Interviewer: The target is protein GrpE from Lactobacillaceae: MAKDKQTPEEEVEETVETPDVDTETTEAVEIDPMVAMEAKVAEAEDKYLRAHAEMQNMQTRFAKEQAQAVKYASQKLAKSVLPALDNLERALQVEADDDAAKQIKTGVEMVYKTLASALEDNDIKAVGAEGEPFDPNFHQAIQSVPADEDHPADTIAQVLQKGYVLADRVIRPAMVAVYN

The starting minibinder is: DEDIRELEDILEAIEKLIGFMRRKLRRVRRRDRDDDDDEEEDFIDTVAKFLDAAAETILRELRKLRRRRR

Predicted complex (target, then binder):
């Protein structure tokens, strides 16, 4: 078995009919057709396995490169549309006292949720909530409020503008008032 | 492409809200005005301002995305 594998690197393509050997170049011409065919099958299988492995390696590399490109593009797009979310939020903060105003506000809320869901589908999440511990990695304190017994220092008193993160990256810190 | 379609849908929804609000504002301005009408007009003007700003942001991003497809 091992010795048969040493010889056939240079297989003859046997589709050509060779004339009968009338001489002494013995075994090179008289290659058993079954052995030659088995060597060709083994070589083809080996080439197939190598090509398959290379294709899988290329697919893995392309998927990794594509995922990185999508992540970068999503961050840039998300940062550019955050002012729209901010304006929708400000519209939702306007008091609605009659049925027509409530209908408008419901429509604004639907649009806000649609845009926010589109961001969450791309791993972009809001950060900053009242009562949360202040974290300079995610929050920017732009006001201070006096702390008291019920509101410990260094906690968020109010979220003035929501922040957003893409997975582990901060796209924009939340702008907050902090108890001090 | 999916981002473009999502932004187009959001822009359409905002434009429909603005259209509804403009029709509502025209009705308010045709009536004899009182204090409740002034508050309703202020509400409509304020919300429309924010919706216009949101729509402009989305339209700007749509124009950028559509340009890249060419």
């Amino acid at each position: 078995m091992a010795k048969d594998k040493q010889t056939p690197e240079e297989e003859v393509e046997e589709t050509v009919e060779t004339p009968d050997v009338d001489t002494e170049t013995t075994e090179a011409v008289e290659i058993d057709p079954m052995v030659a065919m088995e060597a060709k099958v083994a070589e083809a299988e080996d080439k197939y396995l190598r090509a398959h492995a290379e294709m899988q390696n290329m697919q893995t590399r392309f998927a990794k490169e594509q995922a990185q490109a999508v992540k970068y593009a999503s961050q840039k797009l998300a940062k550019s549309v955050l002012p729209a979310l901010d304006n929708l939020e400000r519209a939702l903060q306007v008091e609605a006292d009659d049925d027509a105003a409530k209908q408008i506000k419901t429509g604004v809320e639907m649009v806000y949720k649609t845009l926010a869901s589109a961001l969450e589908d791309n791993d972009i999440k809001a950060v900053g909530a009242e009562g949360e511990p202040f974290d300079p990695n995610f929050h920017q304190a732009i006001q201070s409020v006096p702390a008291d017994e019920d509101h410990p220092a260094d906690t968020i008193a109010q979220v003035l503008q929501k922040g957003y993160v893409l997975a582990d990256r901060v796209i924009r810190p939340a702008m907050v008032a902090v108890y001090n | 492409d999916e981002d473009i379609r999502e932004l187009e849908d959001i822009l359409e929804a905002i434009e429909k809200l603005i259209g509804f609000m403009r029709r509502k504002l025209r009705r308010v301005r045709r009536r004899d005005r009182d204090d409740d009408d002034d508050e309703e007009e202020d509400f409509i003007d304020t919300v429309a301002k924010f919706l216009d700003a949101a729509a402009e942001t989305i339209l700007r991003e749509l124009r950028k995305l559509r340009r890249r497809r060419r």

All structures and binding effects here are computed, not measured. What does the substitution A13M do?

Designer: Predicted affinity rises, and this design becomes the incumbent, the one that further substitutions build on. Ala13, on the binder's first helix, only grazes the target's Val111. Methionine reaches farther and rests against both Val111 and Thr114, so its flexible, nonpolar chain probably fills space that alanine leaves empty.

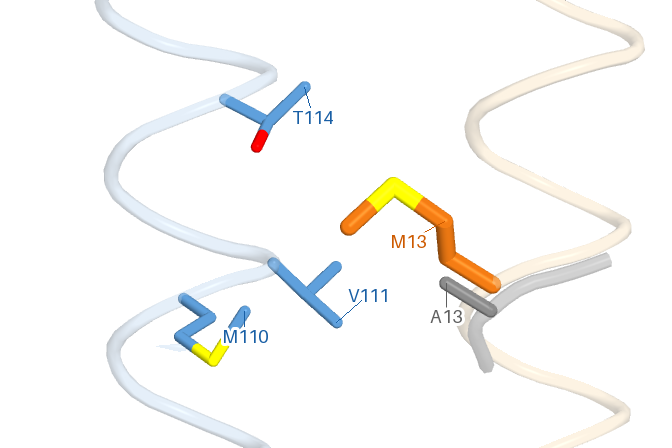
A13M beside target Met110, Val111 and Thr114, with the old side chain gray, the new one orange and target residues blue. Each close-up shows one of several predicted models, with close polar atoms joined by dashes; the text counts only contacts that most of the models share.

Interviewer: What about M13L+D36R+L65G?

Designer: That design is predicted to bind far more weakly. It replaces the methionine lying against target Val111 and Thr114. On the binder's second helix, Asp36 has no steady partner and Leu65 just brushes target Leu77. The variant cannot be placed reliably, so its contacts are unknown. Leucine's shorter reach or glycine's tendency to loosen helices could be responsible.

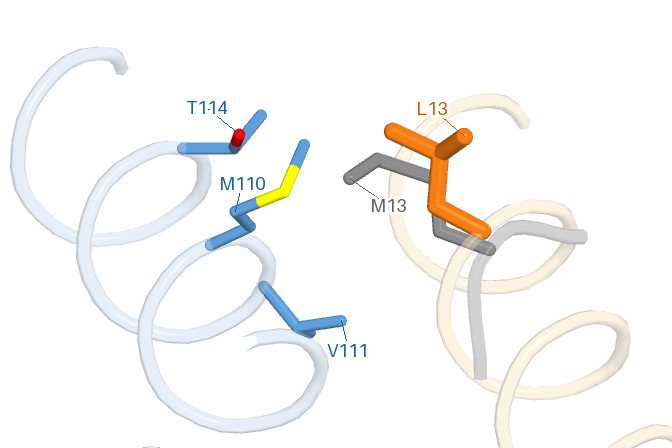
M13L laid onto the incumbent's pose, with target Met110, Val111 and Thr114.

Interviewer: How does F43L fare?

Designer: Predicted affinity falls sharply. Phe43, on the binder's second helix, nestles against the target's loop residues Val94, Glu95 and Ala96 and the helical Ala101 and Ile104. With leucine, no dependable binding arrangement emerges. Leucine is also hydrophobic, so I infer that this site needs the breadth of a ring as well.

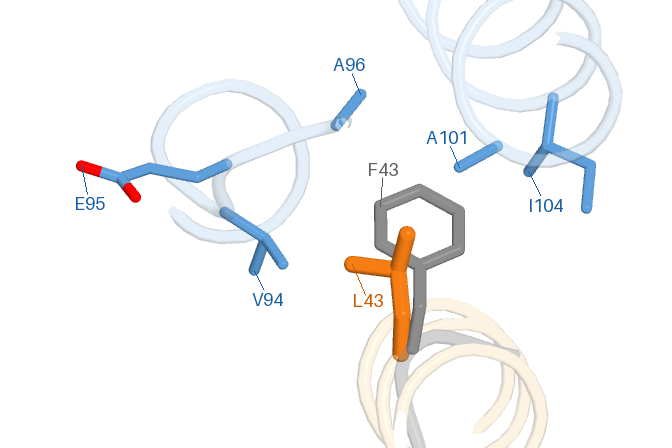
F43L with target Val94, Glu95, Ala96, Ala101 and Ile104.

Interviewer: And T57N+I58F+E61M?

Designer: It is a much poorer predicted binder. In the incumbent's second helix, Thr57 and Ile58 both meet target Ala84, while Glu61 lies against target Leu77, Ser80 and Val81 and hydrogen-bonds to the serine. The new contacts are uncertain. Methionine cannot replace that bond well, and phenylalanine may crowd Ala84, but the effects cannot be separated.

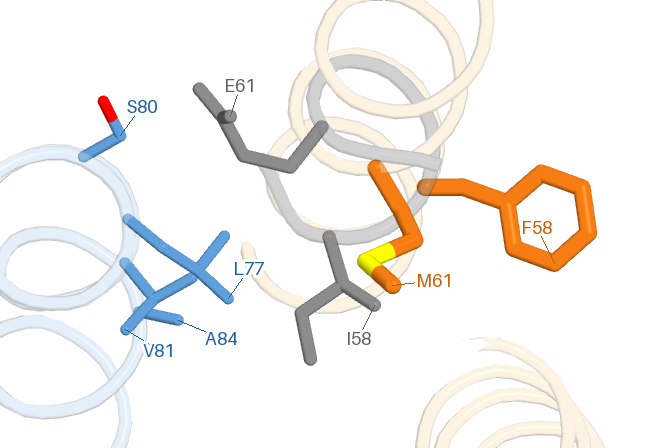
E61M and I58F overlaid on the incumbent's pose, near target Leu77, Ser80, Val81 and Ala84.

Interviewer: What happens with T57M alone?

Designer: It is expected to hurt badly. The binder's Thr57 sits against target Ala84, and the methionine version has no trustworthy placement. Where a helix passes close to a residue as small as alanine, there may be little room for a long side chain.

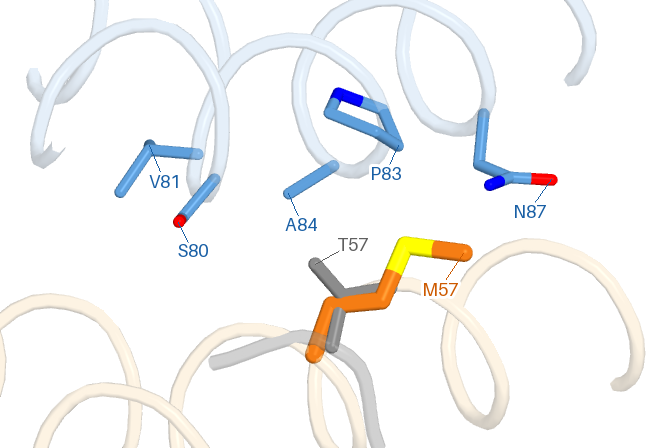
T57M with target Ser80, Val81, Pro83, Ala84 and Asn87.

Interviewer: What comes of L7W+A53N+A54Q?

Designer: Predicted affinity falls steeply. The binder's Leu7 skims target Leu77 and Val81, its Ala53 meets target Asn87, and its Ala54 fits against target Ala84 and Leu88. All three replacements are larger, and two put polar amides where methyl groups sit. Crowding is plausible, though there is no reliable complex to confirm it.

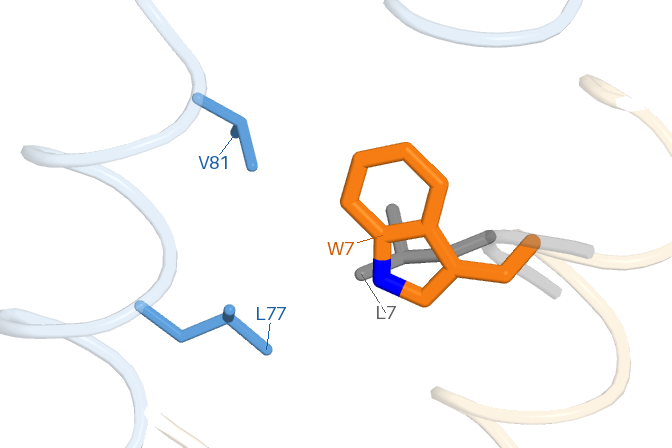
L7W superimposed on the incumbent's pose, beside target Leu77 and Val81.

Interviewer: What does F43Y do?

Designer: This design is predicted to bind more tightly and becomes the incumbent, keeping Met13. Tyrosine preserves the ring's contacts with target Val94, Glu95, Ala96, Ala101 and Ile104, and adds a hydrogen bond to the backbone of Ala101. The gain probably comes from a hydroxyl finding a partner without disturbing the ring's fit.

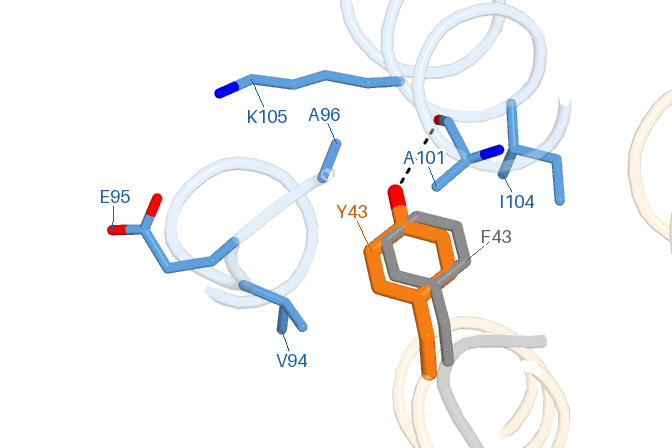
F43Y among target Val94, Glu95, Ala96, Ala101, Ile104 and Lys105.

Interviewer: How about L17F?

Designer: It is predicted to be very damaging. Leu17, on the binder's first helix, lies over target Gly107 and Val108. Glycine has no side chain, which lets a neighboring helix approach closely. A rigid ring may be too large for that shallow spot, although the variant's position is too uncertain to show a clash.

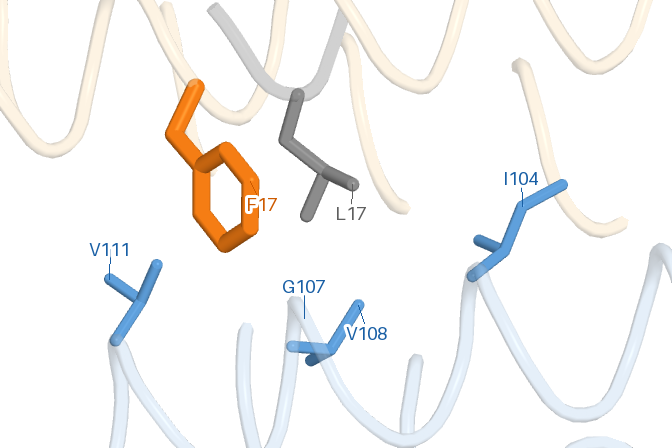
L17F laid onto the incumbent's pose, with target Ile104, Gly107, Val108 and Val111.

Interviewer: And F20R?

Designer: The prediction is for much weaker binding. Phe20, a turn farther along the same binder helix, leans on target Ile104, and the arginine variant finds no convincing fit. Isoleucine offers nothing to a charged group, so losing a hydrophobic partner for it is a likely cause.

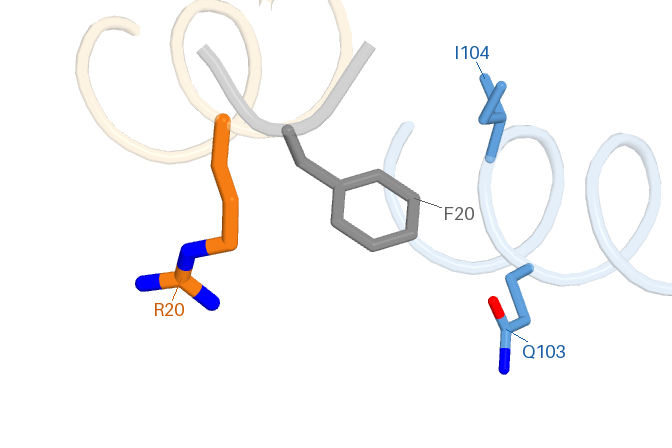
F20R overlaid on the incumbent's pose, beside target Gln103 and Ile104.

Interviewer: Where does M21P+Y43H+A53K lead?

Designer: To a far poorer predicted binder, whose contacts cannot be assigned. In the incumbent, Met21 touches target Ile104, Tyr43 spans the target's loop and adjoining helix, and Ala53 meets target Asn87. Proline disrupts helices, histidine is smaller and more polar than tyrosine, and lysine adds bulk and charge. Any of them could contribute.

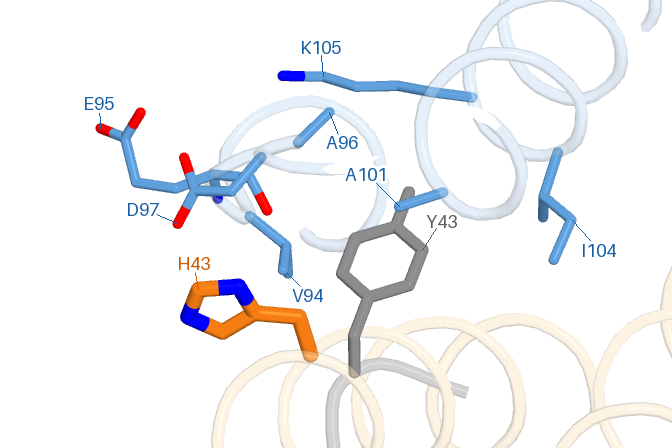
Y43H with target Val94, Glu95, Ala96, Asp97, Ala101, Ile104 and Lys105.

Interviewer: What is the result of E6Y+L17F+K24R?

Designer: Predicted affinity falls a long way, and the binding geometry is unresolved. The binder's Glu6 only brushes target Ala118, as its Lys24 does target Ala100 and Gln103. Its Leu17 has firmer contact, with target Gly107 and Val108. L17F is already expected to hurt badly alone, so this says little about the other two substitutions.

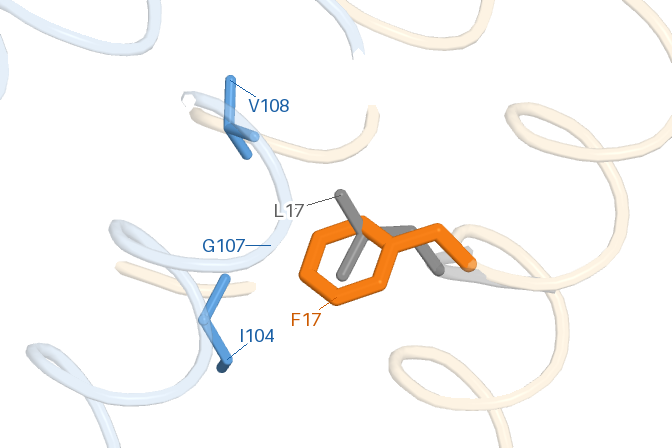
L17F with target Ile104, Gly107 and Val108.

Interviewer: What about K64R?

Designer: It is predicted to be advantageous, and joins Met13 and Tyr43 in the incumbent. Lys64, on the binder's second helix, has no lasting target contact, whereas arginine lies against target Lys76. That brings two positive charges close, which should be unfavorable. Presumably the added packing outweighs the repulsion.

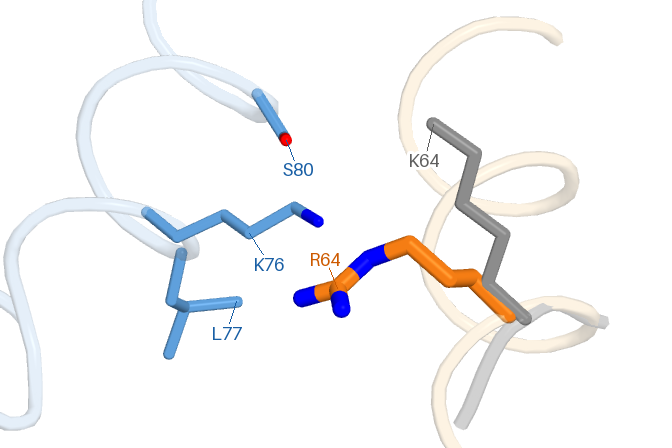
K64R near target Lys76, Leu77 and Ser80.

Interviewer: How does L7N turn out?

Designer: It is predicted to bind much more weakly. The binder's Leu7 makes only glancing contact with target Leu77 and Val81. Asparagine settles against Leu77, but the whole binder shifts. Its Ile14, Leu17 and Met21 gain contacts with target Leu115, Thr114 and Gly107 respectively, while its Asp3 loses target Leu77 and its Ile10 loses target Thr114 and Leu115. Leu7 may therefore help set how the first helix sits.

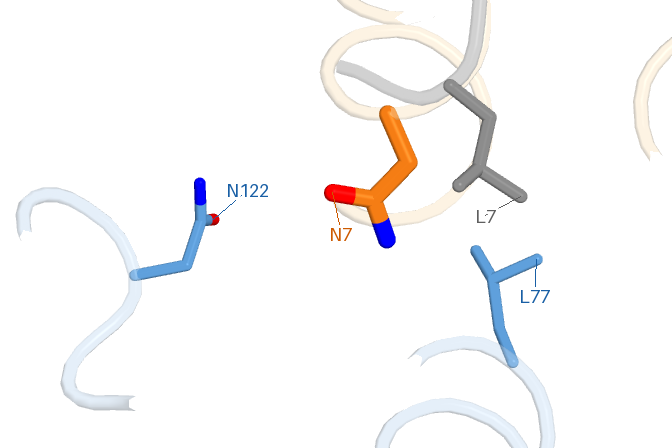
L7N with the earlier binder laid onto the new pose, beside target Leu77 and Asn122.

Interviewer: And A54R?

Designer: That is expected to hurt severely. The binder's Ala54 tucks its methyl group against target Ala84 and Leu88. No credible placement emerges with arginine, which is probably too long and too charged for this close, nonpolar contact.

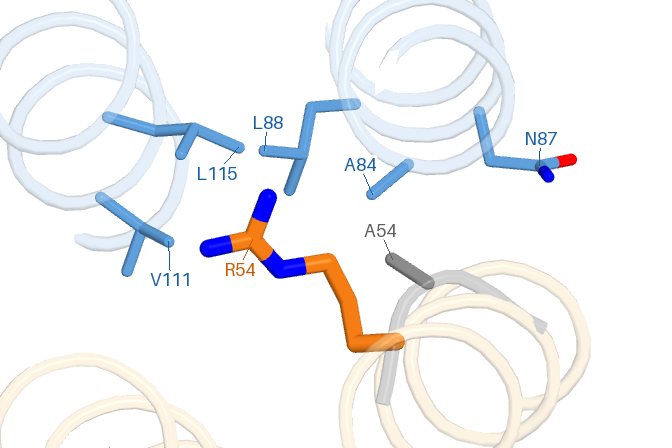
A54R superimposed on the incumbent's pose, with target Ala84, Asn87, Leu88, Val111 and Leu115.

Interviewer: What happens with K24T+E40R+Y43M?

Designer: Predicted affinity falls greatly. Binder position 24 grazes target Ala100 either way. E40R turns a like-charge encounter with target Asp98 into a salt bridge, which looks favorable. But the binder's Met43 keeps only target Val94 and Ala101, losing Glu95, Ala96, Ile104 and the backbone hydrogen bond. I suspect that loss dominates, in line with F43L, though this design does not isolate it.

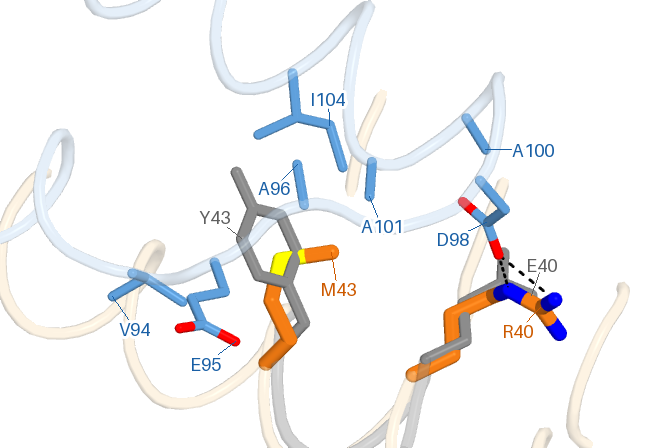
Y43M and E40R with target Val94, Glu95, Ala96, Asp98, Ala100, Ala101 and Ile104.

Interviewer: What does D45E do?

Designer: It is predicted to be tolerated, with essentially no change, so the incumbent keeps Asp45. Neither acid makes steady contact with the target from this spot on the binder's second helix, and the charge stays the same.

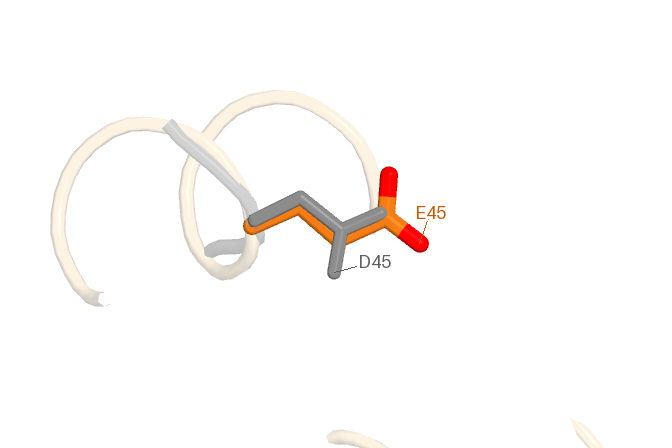
D45E, with no target residue close enough to be drawn.

Interviewer: How about Y43R+L51Q+A54P?

Designer: The combination is predicted to be highly damaging, and leaves the binder's placement in doubt. It removes the binder's Tyr43 ring from the target loop, swaps its Leu51 for a polar residue opposite target Val108, and puts a mid-helix proline where its Ala54 meets target Ala84 and Leu88. Each is a plausible liability.

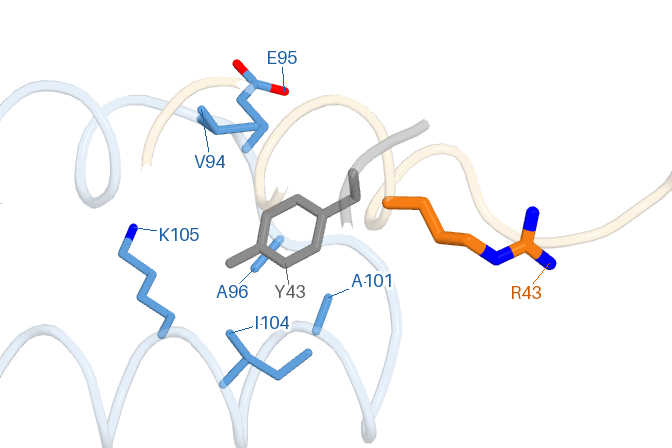
Y43R laid onto the incumbent's pose, with target Val94, Glu95, Ala96, Ala101, Ile104 and Lys105.

Interviewer: And E40L+D52E+R68E?

Designer: This is a better predicted binder, and all three substitutions enter the incumbent. The binder's Glu40 sits near the like charge of target Asp98; leucine removes that repulsion and rests on target Ala100 and Ala101. Nearby, the binder's Ile44 gains contact with target Ile104. Binder Arg68 has no steady partner, but Glu68 forms a salt bridge with target Lys76. Position 52 has no steady contact before or after, so positions 40 and 68 are the likelier contributors, though neither is tested alone.

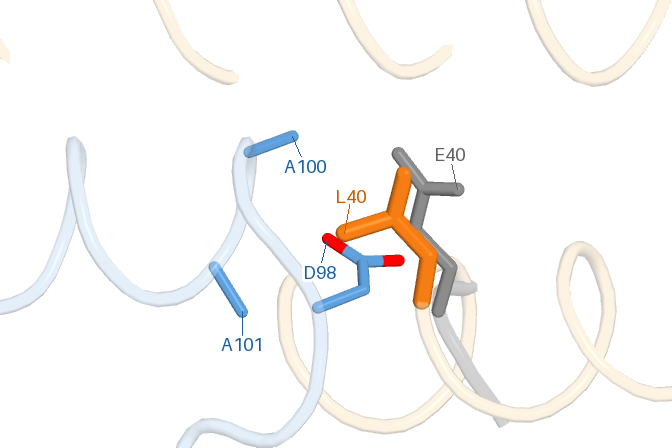
E40L beside target Asp98, Ala100 and Ala101.

Interviewer: Which design is best overall?

Designer: That one, carrying A13M+E40L+F43Y+D52E+K64R+R68E. It is predicted to bind far more tightly than the starting design, and its interface is modelled with confidence.

Its sequence is: DEDIRELEDILEMIEKLIGFMRRKLRRVRRRDRDDDDDELEDYIDTVAKFLEAAAETILRELRRLRRERR

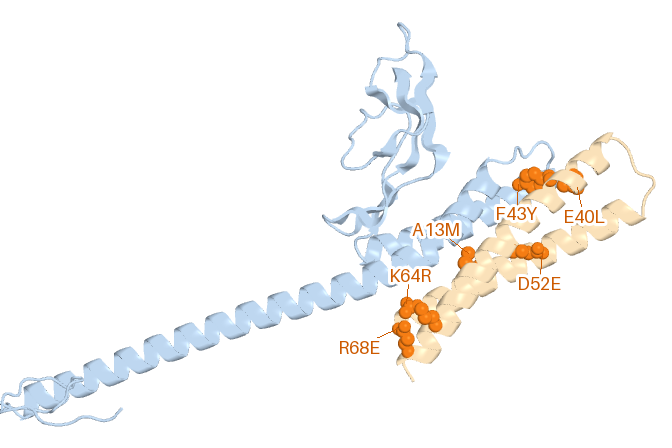
The whole final complex, with the target pale blue, the binder pale orange and side chains that differ from the start as orange spheres.

Interviewer: So what does this target want from a binder?

Designer: The predictions favor two helices presenting a mostly hydrophobic face of closely matched side chains. On the binder's first helix, Ile10, Met13, Ile14, Leu17, Phe20 and Met21 cover the target helix from Ile104 to Leu115. Methionine is preferred to alanine at 13, leucine to phenylalanine at 17, and phenylalanine to arginine at 20. Leucine is favored over asparagine at 7, despite its slight contact.

On the binder's second helix, position 43 favors a large aromatic ring, with tyrosine the best of those tried, and positions 54 and 57 appear to need compact residues opposite target Ala84. The binder's Ile44, Val47, Phe50 and Leu51 extend the nonpolar face, and its Glu61 hydrogen-bonds to target Ser80, although their separate worth is untested. At the edges, the best predicted design has Leu40 against target Ala100 and Ala101, and Arg64 and Glu68 beside target Lys76.

The predictions argue against removing the ring at 43, adding bulk where the helices approach the target closely, and putting charge against its nonpolar patches. Proline and glycine within the helices also look risky on chemical grounds, though here they appear only alongside other substitutions.